# Substitutions in a nanobody designed against a plasmid stabilization protein

The target is a plasmid stabilization protein from the Telluria group.

Target sequence, possibly a single domain: MRYKVRLADTARADIAELVAYVRQSFGEQAAHTTFKQLQAKFKLLHANPDLGAPLPQLQMLMVTQYRSYVIAPHTRFIYEIEENEKTIFMHLVYGARQDFESVCFSRLARAK

Starting nanobody (the binder), numbered sequentially along the chain: EVQLVESGGGLVQAGGSLRLSCVASGIDISKLWLAWYRQPPGNERDWVATIFVDLIFYADSVKGRFTVSRDNAKNTLYLQMNSLEPEDTATYYCWDLLAEIWGQGTLVTVSS

Co-folded model of the target and the binder:
């Protein structure tokens, strides 16, 4: 079964910043490769929304609707599945260098 | 729901130009992750170009000849095709990567 993917405005900004950083730091070809890798990972999620794992840090706080899917060594999608609409709602794209719990709580409070 | 409608195809001589349009409905086109694909007669669909936010990437075979642009007021994505060659003959499709929605396609025929 295929699910639609929606991006929160913050996740859209995260992706644009990631790719722009790659383009600026490593050049056009590297940025293009990053886009193709993201596209491939989204394609996998369309077919298999359960590929991401629950977030242990949030599960300990009884927050169980969010999943994490690693897309690159230091980058992961954070999303939830809306079964009524058959939709994956992408909340943020997170880099491993930041305080994961702080970013998740601040960004998830602004989720629709 | 998102719908995409391509137009602007036709017959053109080698060296000529065409501009294709993809009109979106059901969502603001500025929020979409869009791509142009083409399917030559009897072949598989090939990637042509991608636009996300202000990031644009082109396949090597069209780089320098094709230009993607977006008019948010008209909710329309454009593909300006210059210096057309017979190998550019194909049905051109607009693709919403995240919704996995194709348009119906518009045929471009380039005669030698």
């Amino acid at each position: 079964m295929r699910y639609k993917v929606r991006l929160a405005d913050t996740a859209r900004a995260d992706i644009a910043e990631l790719v722009a950083y790659v383009r600026q730091s490593f050049g056009e070809q590297a940025a293009h490769t990053t886009f193709k890798q993201l596209q491939a990972k989204f394609k996998l999620l369309h077919a298999n929304p359960d590929l991401g794992a629950p977030l242990p840090q949030l599960q300990m706080l009884m927050v169980t609707q969010y999943r994490s899917y690693v897309i690159a060594p230091h980058t992961r999608f954070i999303y939830e599945i809306e079964e009524n609409e058959k939709t994956i709602f992408m909340h943020l794209v997170y880099g491993a260098r930041q305080d994961f719990e702080s970013v998740c709580f601040s960004r998830l409070a602004r989720a629709k | 729901e998102v719908q995409l409608v391509e137009s602007g195809g036709g017959l053109v001589q080698a060296g000529g130009s065409l501009r294709l349009s993809c009109v979106a409905s059901g969502i603001d086109i500025s929020k979409l992750w869009l791509a142009w694909y083409r399917q030559p007669p009897g072949n598989e669909r090939d990637w042509v170009a991608t636009i996300f936010v202000d990031l644009i990437f082109y396949a090597d075979s069209v780089k320098g000849r094709f230009t993607v642009s977006r008019d948010n007021a008209k909710n329309t994505l454009y593909l300006q095709m210059n210096s057309l060659e017979p190998e550019d003959t194909a049905t051109y499709y607009c693709w919403d990567l995240l919704a996995e929605i194709w348009g119906q396609g518009t045929l471009v025929t380039v005669s030698s």

Every structure and binding outcome described here comes from computation, not from experimental measurement.

## Round 1: p.Val53Ala/p.Leu55Ile

These CDR2 substitutions are predicted to leave binding about the same, and the starting design is kept. Binder Val53 rests against the target's helical Arg12 and Ala16, whereas the shorter alanine only grazes Ala16. At binder position 55, isoleucine keeps leucine's contact with target Val19 and trades Ala16 for Ala20. Both side chains stay nonpolar, which may explain why the pair is tolerated.

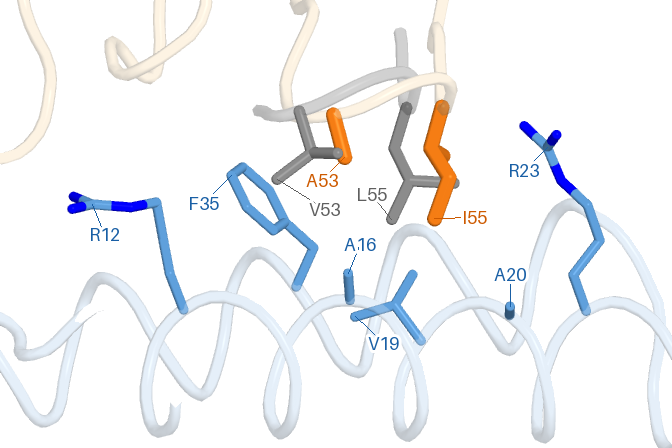
Binder p.Val53Ala/p.Leu55Ile near target Arg12, Ala16, Val19 and Ala20, with old side chains gray, new ones orange and target residues blue. Throughout, dashed lines are the polar contacts of just the one model drawn; the text counts only contacts that most of the models share.

## Round 2: p.Phe52Asp

This CDR2 substitution is expected to reduce affinity sharply and is discarded. Binder Phe52 lies among target Leu7, Arg12, Ile15, Ala16 and Phe35, a largely hydrophobic site. The aspartate variant cannot be placed reliably on the target. Although Arg12 offers an opposite charge, a small carboxylate probably cannot replace the ring's nonpolar surface and is costly to bury.

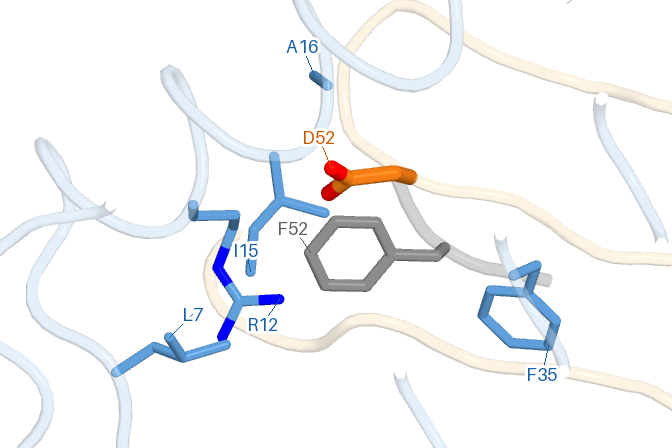
Binder p.Phe52Asp with target Leu7, Arg12, Ile15, Ala16 and Phe35.

## Round 3: p.Phe52Leu/p.Leu55Arg

Together, these CDR2 substitutions are predicted to impair binding severely, and neither is kept. No dependable bound model emerges. Leucine at binder position 52 is hydrophobic but lacks the broad ring, while Arg55 brings a charge to where leucine met target Ala16 and Val19. Either could be responsible.

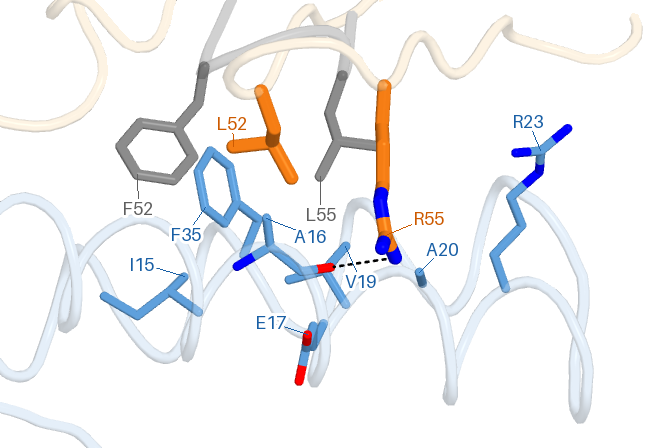
Binder p.Phe52Leu/p.Leu55Arg with target Ile15, Ala16, Val19, Arg23 and Phe35.

## Round 4: p.Leu55Phe/p.Glu100His

This pair is expected to enhance affinity and becomes the best design so far. Binder Phe55 retains leucine's contacts with target Ala16 and Val19 and extends along the helix to Ala20 and Arg23. In CDR3, His100 replaces glutamate's salt bridge to target Arg2 with hydrogen bonds and side-chain contact to Arg2 and His46. Some neighboring interactions disappear, including the backbone hydrogen bond from binder Ile56 to target Arg23. This round alone cannot apportion the gain.

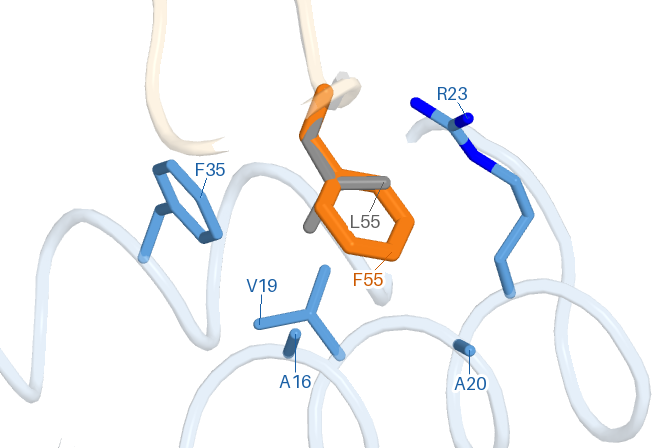
Binder p.Leu55Phe with target Ala16, Val19, Ala20, Arg23 and Phe35.

## Round 5: p.Thr50Ile/p.Leu97Phe

Predicted binding is greatly impaired by this pair, which is dropped. Binder Thr50 in CDR2 only brushes target Gln39, and Leu97 in CDR3 sits against the same residue. Both replacements add bulk and might crowd that helix, but the variant's placement is too uncertain to tell.

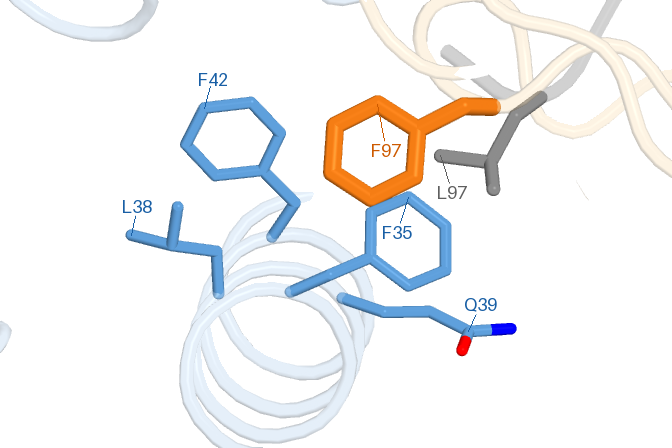
Binder p.Leu97Phe with target Phe35, Leu38, Gln39 and Phe42.

## Round 6: p.Phe52Leu/p.Val53Pro

These adjacent substitutions are expected to reduce affinity drastically and are not retained. Binder Phe52 contacts target Leu7, Arg12, Ile15 and Phe35, with Val53 also against Arg12; the variant yields no trustworthy complex. Proline may distort CDR2 by constraining its backbone. Leu52 is shared with round 3, which casts suspicion on it without isolating it.

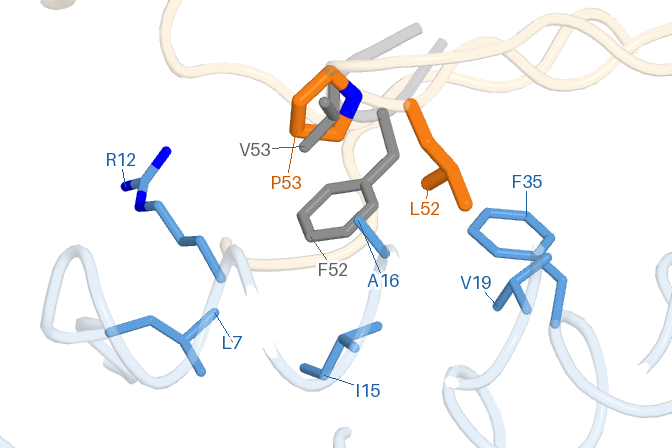
Binder p.Phe52Leu/p.Val53Pro with target Leu7, Arg12, Ile15 and Phe35.

## Round 7: p.Lys31Leu/p.Leu98Phe

A large loss of affinity is expected from this pair, so it is set aside. Binder Lys31 in CDR1 forms a salt bridge with target Asp9, though it also lies near the like charge of Arg12. Binder Leu98 in CDR3 nestles against target Val5, Leu7 and Phe42 and makes a backbone-to-backbone hydrogen bond with Val5. The variant's binding mode is unresolved. Losing the salt bridge, forcing a ring against the target strand, or both could account for the result.

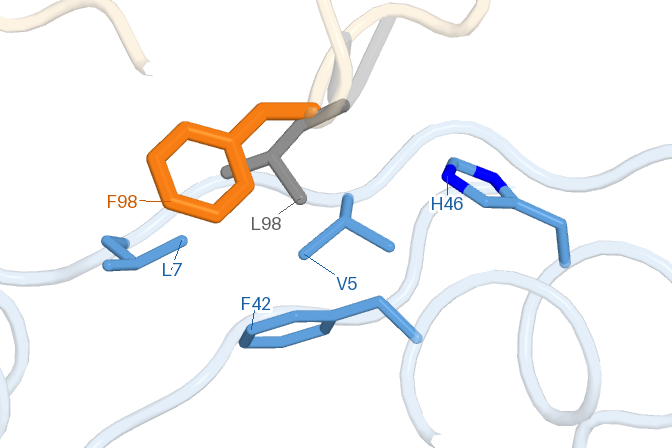
Binder p.Leu98Phe with target Val5, Leu7, Phe42 and His46.

## Round 8: p.Trp33Arg/p.His100Trp

This combination is predicted to impair binding severely and is rejected. Binder Trp33 in CDR1 spans target Ile15, Phe35, Leu38, Gln39 and Phe42, a mostly nonpolar surface that probably suits charged arginine poorly. Tryptophan at binder position 100 may also disrupt histidine's hydrogen bonds to target Arg2 and His46. No credible complex is available to check either idea.

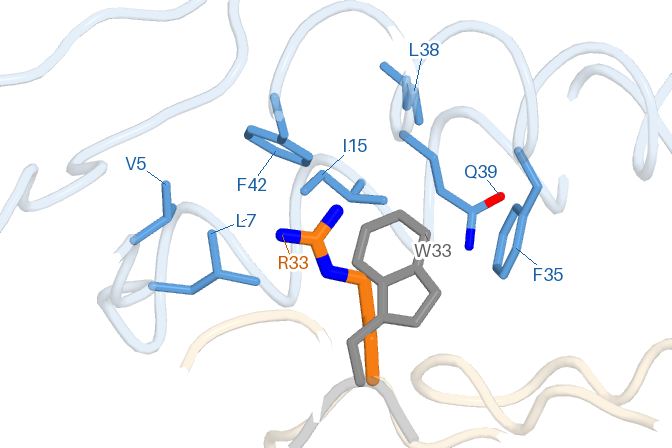
Binder p.Trp33Arg, laid onto the earlier design's pose, with target Ile15, Phe35, Leu38, Gln39 and Phe42.

## Round 9: p.His100Glu

Restoring glutamate is predicted to improve binding and gives a new best design so far. Binder Glu100 gives up histidine's hydrogen bonds but recovers the salt bridge to target Arg2 and still touches His46. Charge pairing with this loop arginine plausibly explains the gain. The design now differs from the start only by Phe55, so the predicted improvement in round 4 can be traced to that residue.

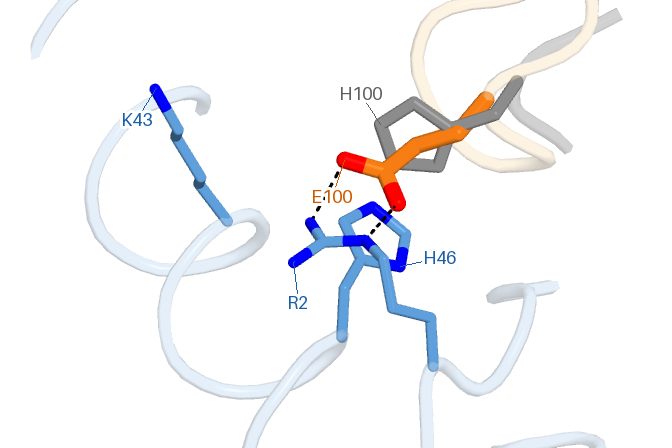
Binder p.His100Glu with target Arg2, Lys43 and His46.

## Round 10: p.Phe55Val/p.Glu100Asp

Shortening both side chains is expected to reduce affinity, so Phe55 and Glu100 stay. Binder Val55 keeps the ring's contacts with target Ala16, Val19 and Phe35 but does not reach Ala20 or Arg23. Binder Asp100 preserves the salt bridge to target Arg2 and loses His46. Either loss may matter, and contacts gained by binder Trp33, Thr50 and Val53 apparently do not compensate.

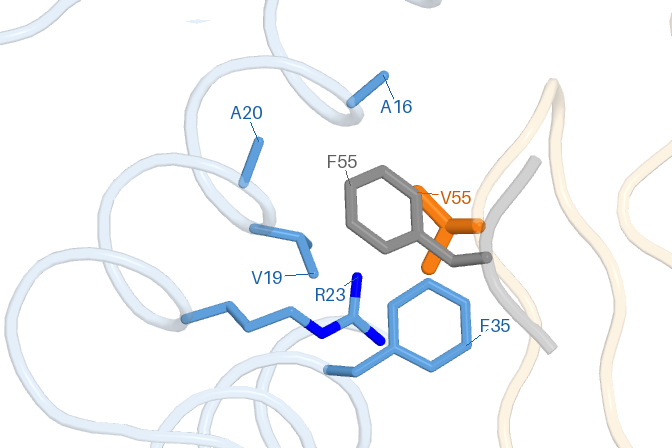
Binder p.Phe55Val with target Ala16, Val19, Ala20, Arg23 and Phe35.

## Round 11: p.Phe55Ala

Alanine at binder position 55 is predicted to impair binding and is not adopted. Its methyl group only skims target Val19 and Arg23, leaving most of the ring's footprint uncovered. Farther away, the backbone hydrogen bond between binder Leu98 and target Val5 also disappears. This single substitution suggests that position 55 needs a substantial nonpolar side chain.

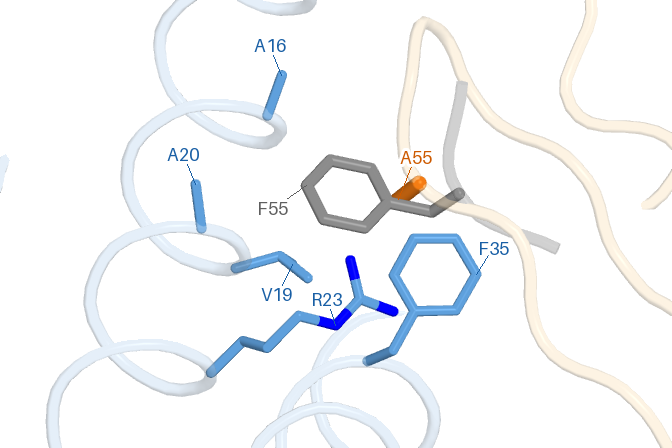
Binder p.Phe55Ala with target Ala16, Val19, Ala20, Arg23 and Phe35.

## Round 12: p.Phe52Val/p.Leu98Arg

With these substitutions, affinity is expected to fall steeply, and both are discarded. The variant finds no well-defined position on the target. Valine is probably too small to fill the site that binder Phe52 occupies among target Leu7, Arg12, Ile15 and Phe35. Binder Arg98 introduces a charge where leucine lay against nonpolar target Val5, Leu7 and Phe42. Their effects cannot be separated.

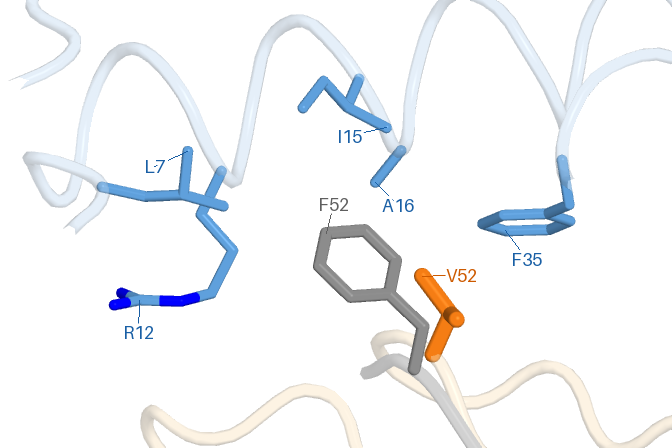
Binder p.Phe52Val, laid onto the earlier design's pose, with target Leu7, Arg12, Ile15 and Phe35.

## Round 13: p.Trp33Phe/p.Phe57Thr

This pair is predicted to impair binding heavily and is not carried forward. Binder Trp33 contacts target Phe35 and Phe42, while Phe57 in CDR2 covers target Glu28, Ala31, His32 and Phe35. Both substitutions remove aromatic surface around target Phe35, a possible cause, although the variant's model is too uncertain to show new contacts.

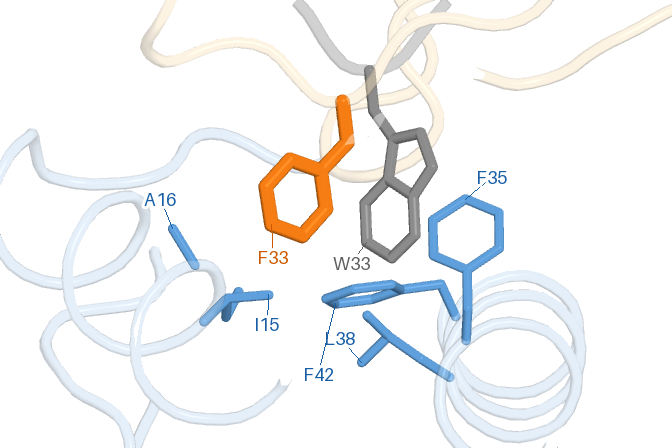
Binder p.Trp33Phe with target Ile15, Phe35, Leu38 and Phe42.

## Round 14: p.Phe55Ile/p.Ala99Tyr

These substitutions are expected to enhance affinity, and both enter the best design so far. Binder Ile55 holds target Ala16, Val19 and Phe35 but gives up Ala20 and Arg23. In CDR3, Ala99 only grazes target Lys4 and Val5, whereas Tyr99 lies against Lys4, whose long aliphatic stem can suit a ring. Binder Trp33 gains contact with target Ile15 and a hydrogen bond to Gln39, while binder Leu98 loses target Phe42 and His46. Ile55 touches the same residues as Val55 in round 10, which hints that Tyr99 contributes, but neither substitution is tested alone.

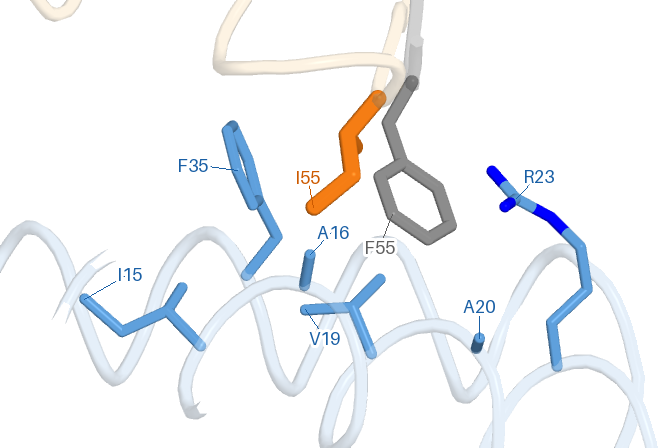
Binder p.Phe55Ile with target Ala16, Val19, Ala20, Arg23 and Phe35.

## Round 15: p.Thr50Asn/p.Glu100Tyr

Little change in affinity is expected from this pair, and the best design so far stands. Binder Asn50 touches target Phe35 as threonine does. Binder Tyr100 cannot form the salt bridge but leans on target Arg2 and His46. Elsewhere, binder Trp95 gains contact with target Lys43, and binder Trp33 loses its hydrogen bond to target Gln39. The added contact surface may offset the lost polar interactions, so the salt bridge appears dispensable here.

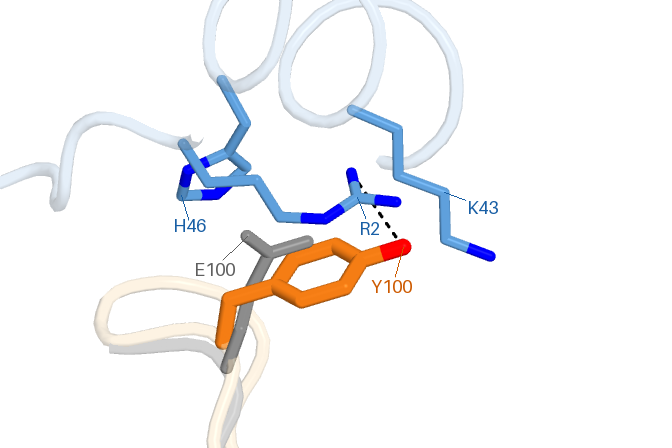
Binder p.Glu100Tyr with target Arg2, Lys43 and His46.

## Round 16: p.Phe52Tyr/p.Phe57Leu

These CDR2 substitutions are predicted to impair binding greatly and are dropped. Binder Tyr52 hydrogen-bonds to the backbone of target Arg12 and gains Ala16 but loses Leu7. Binder Leu57 keeps target Ala31 and Phe35, exchanging His32 for Arg23 and Glu28. Binder Trp33 also comes away from target Gln39. The added hydroxyl may fit the nonpolar site poorly, or the ring at position 57 may be missed, but these mixed contact changes do not explain so large a loss.

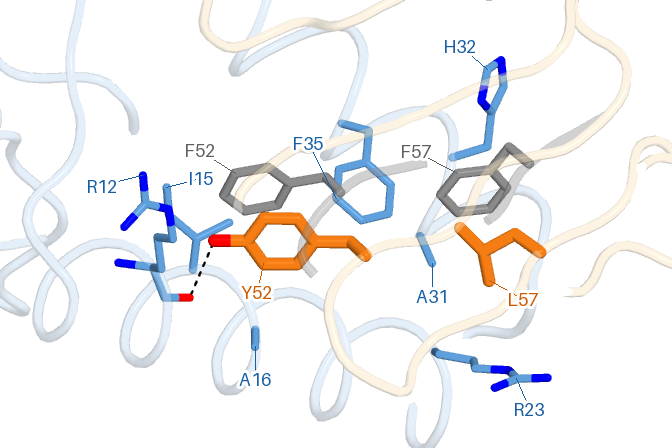
Binder p.Phe52Tyr/p.Phe57Leu with target Arg12, Ile15, Arg23, Ala31, His32 and Phe35.

## Round 17: p.Leu97Ile/p.Leu98Ala

This CDR3 pair is expected to reduce affinity and is not kept. Binder Ile97 reproduces leucine's contacts with target Gln39, Phe42 and Lys43 and its backbone hydrogen bond to His46. Binder Ala98 keeps the backbone hydrogen bond to target Val5 and touches Phe42, but loses side-chain contact with Val5 and Leu7. That loss is a plausible cause, although an effect of Ile97 cannot be excluded, and binder Trp33 again loses its hydrogen bond to target Gln39.

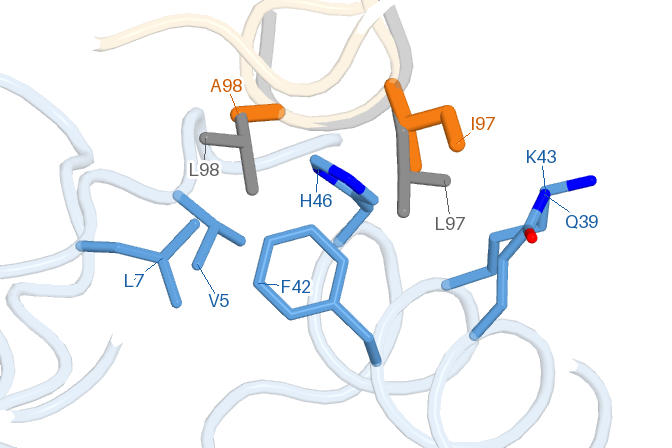
Binder p.Leu97Ile/p.Leu98Ala with target Val5, Leu7, Gln39, Phe42, Lys43 and His46.

## Final design

The overall best is the round 14 design, which differs from the start by p.Leu55Ile/p.Ala99Tyr. Its interface is modelled with confidence, and it is predicted to bind far better than the starting nanobody.

Final sequence: EVQLVESGGGLVQAGGSLRLSCVASGIDISKLWLAWYRQPPGNERDWVATIFVDIIFYADSVKGRFTVSRDNAKNTLYLQMNSLEPEDTATYYCWDLLYEIWGQGTLVTVSS

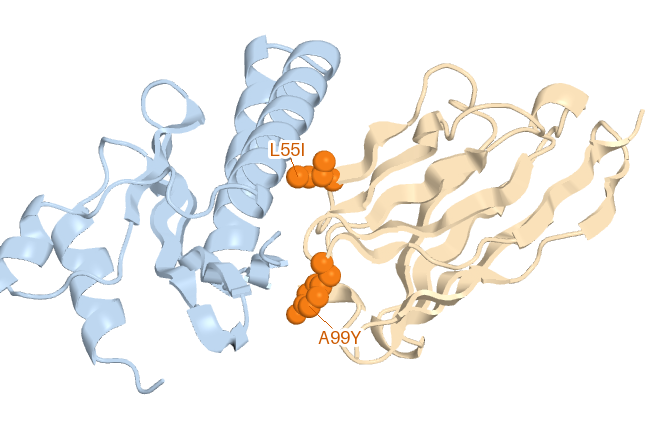
The whole final complex, with the target pale blue, the binder pale orange and side chains that differ from the start as orange spheres.

## What the predictions favor

The predictions favor an aromatic core of binder Trp33, Phe52 and Phe57 around target Phe35. Trp33 extends to target Ile15, Gln39 and Phe42, Phe52 to Leu7, Arg12 and Ile15, and Phe57 to Ala31 and His32. Every variant altering these binder residues is predicted to bind far worse, though only p.Phe52Asp is tested alone.

Beside this core, binder position 55 favors a sizeable hydrophobic side chain over target Ala16 and Val19: phenylalanine, or isoleucine when accompanied by Tyr99. In CDR3, the models favor Leu97 against the target helix bearing Gln39 and Phe42, Leu98 against the strand residues Val5 and Leu7, and Tyr99 on Lys4. Binder position 100 favors glutamate over histidine for pairing with target Arg2, while tyrosine is tolerated alongside Asn50.

The predictions argue against shrinking the aromatic core, trimming binder position 55 to alanine, or placing charges at the nonpolar binder positions 33, 52, 55 and 98. Phenylalanine at 97 or 98 and alanine at 98 also look unfavorable. Most of these cautions rest on paired substitutions, so each individual effect remains uncertain.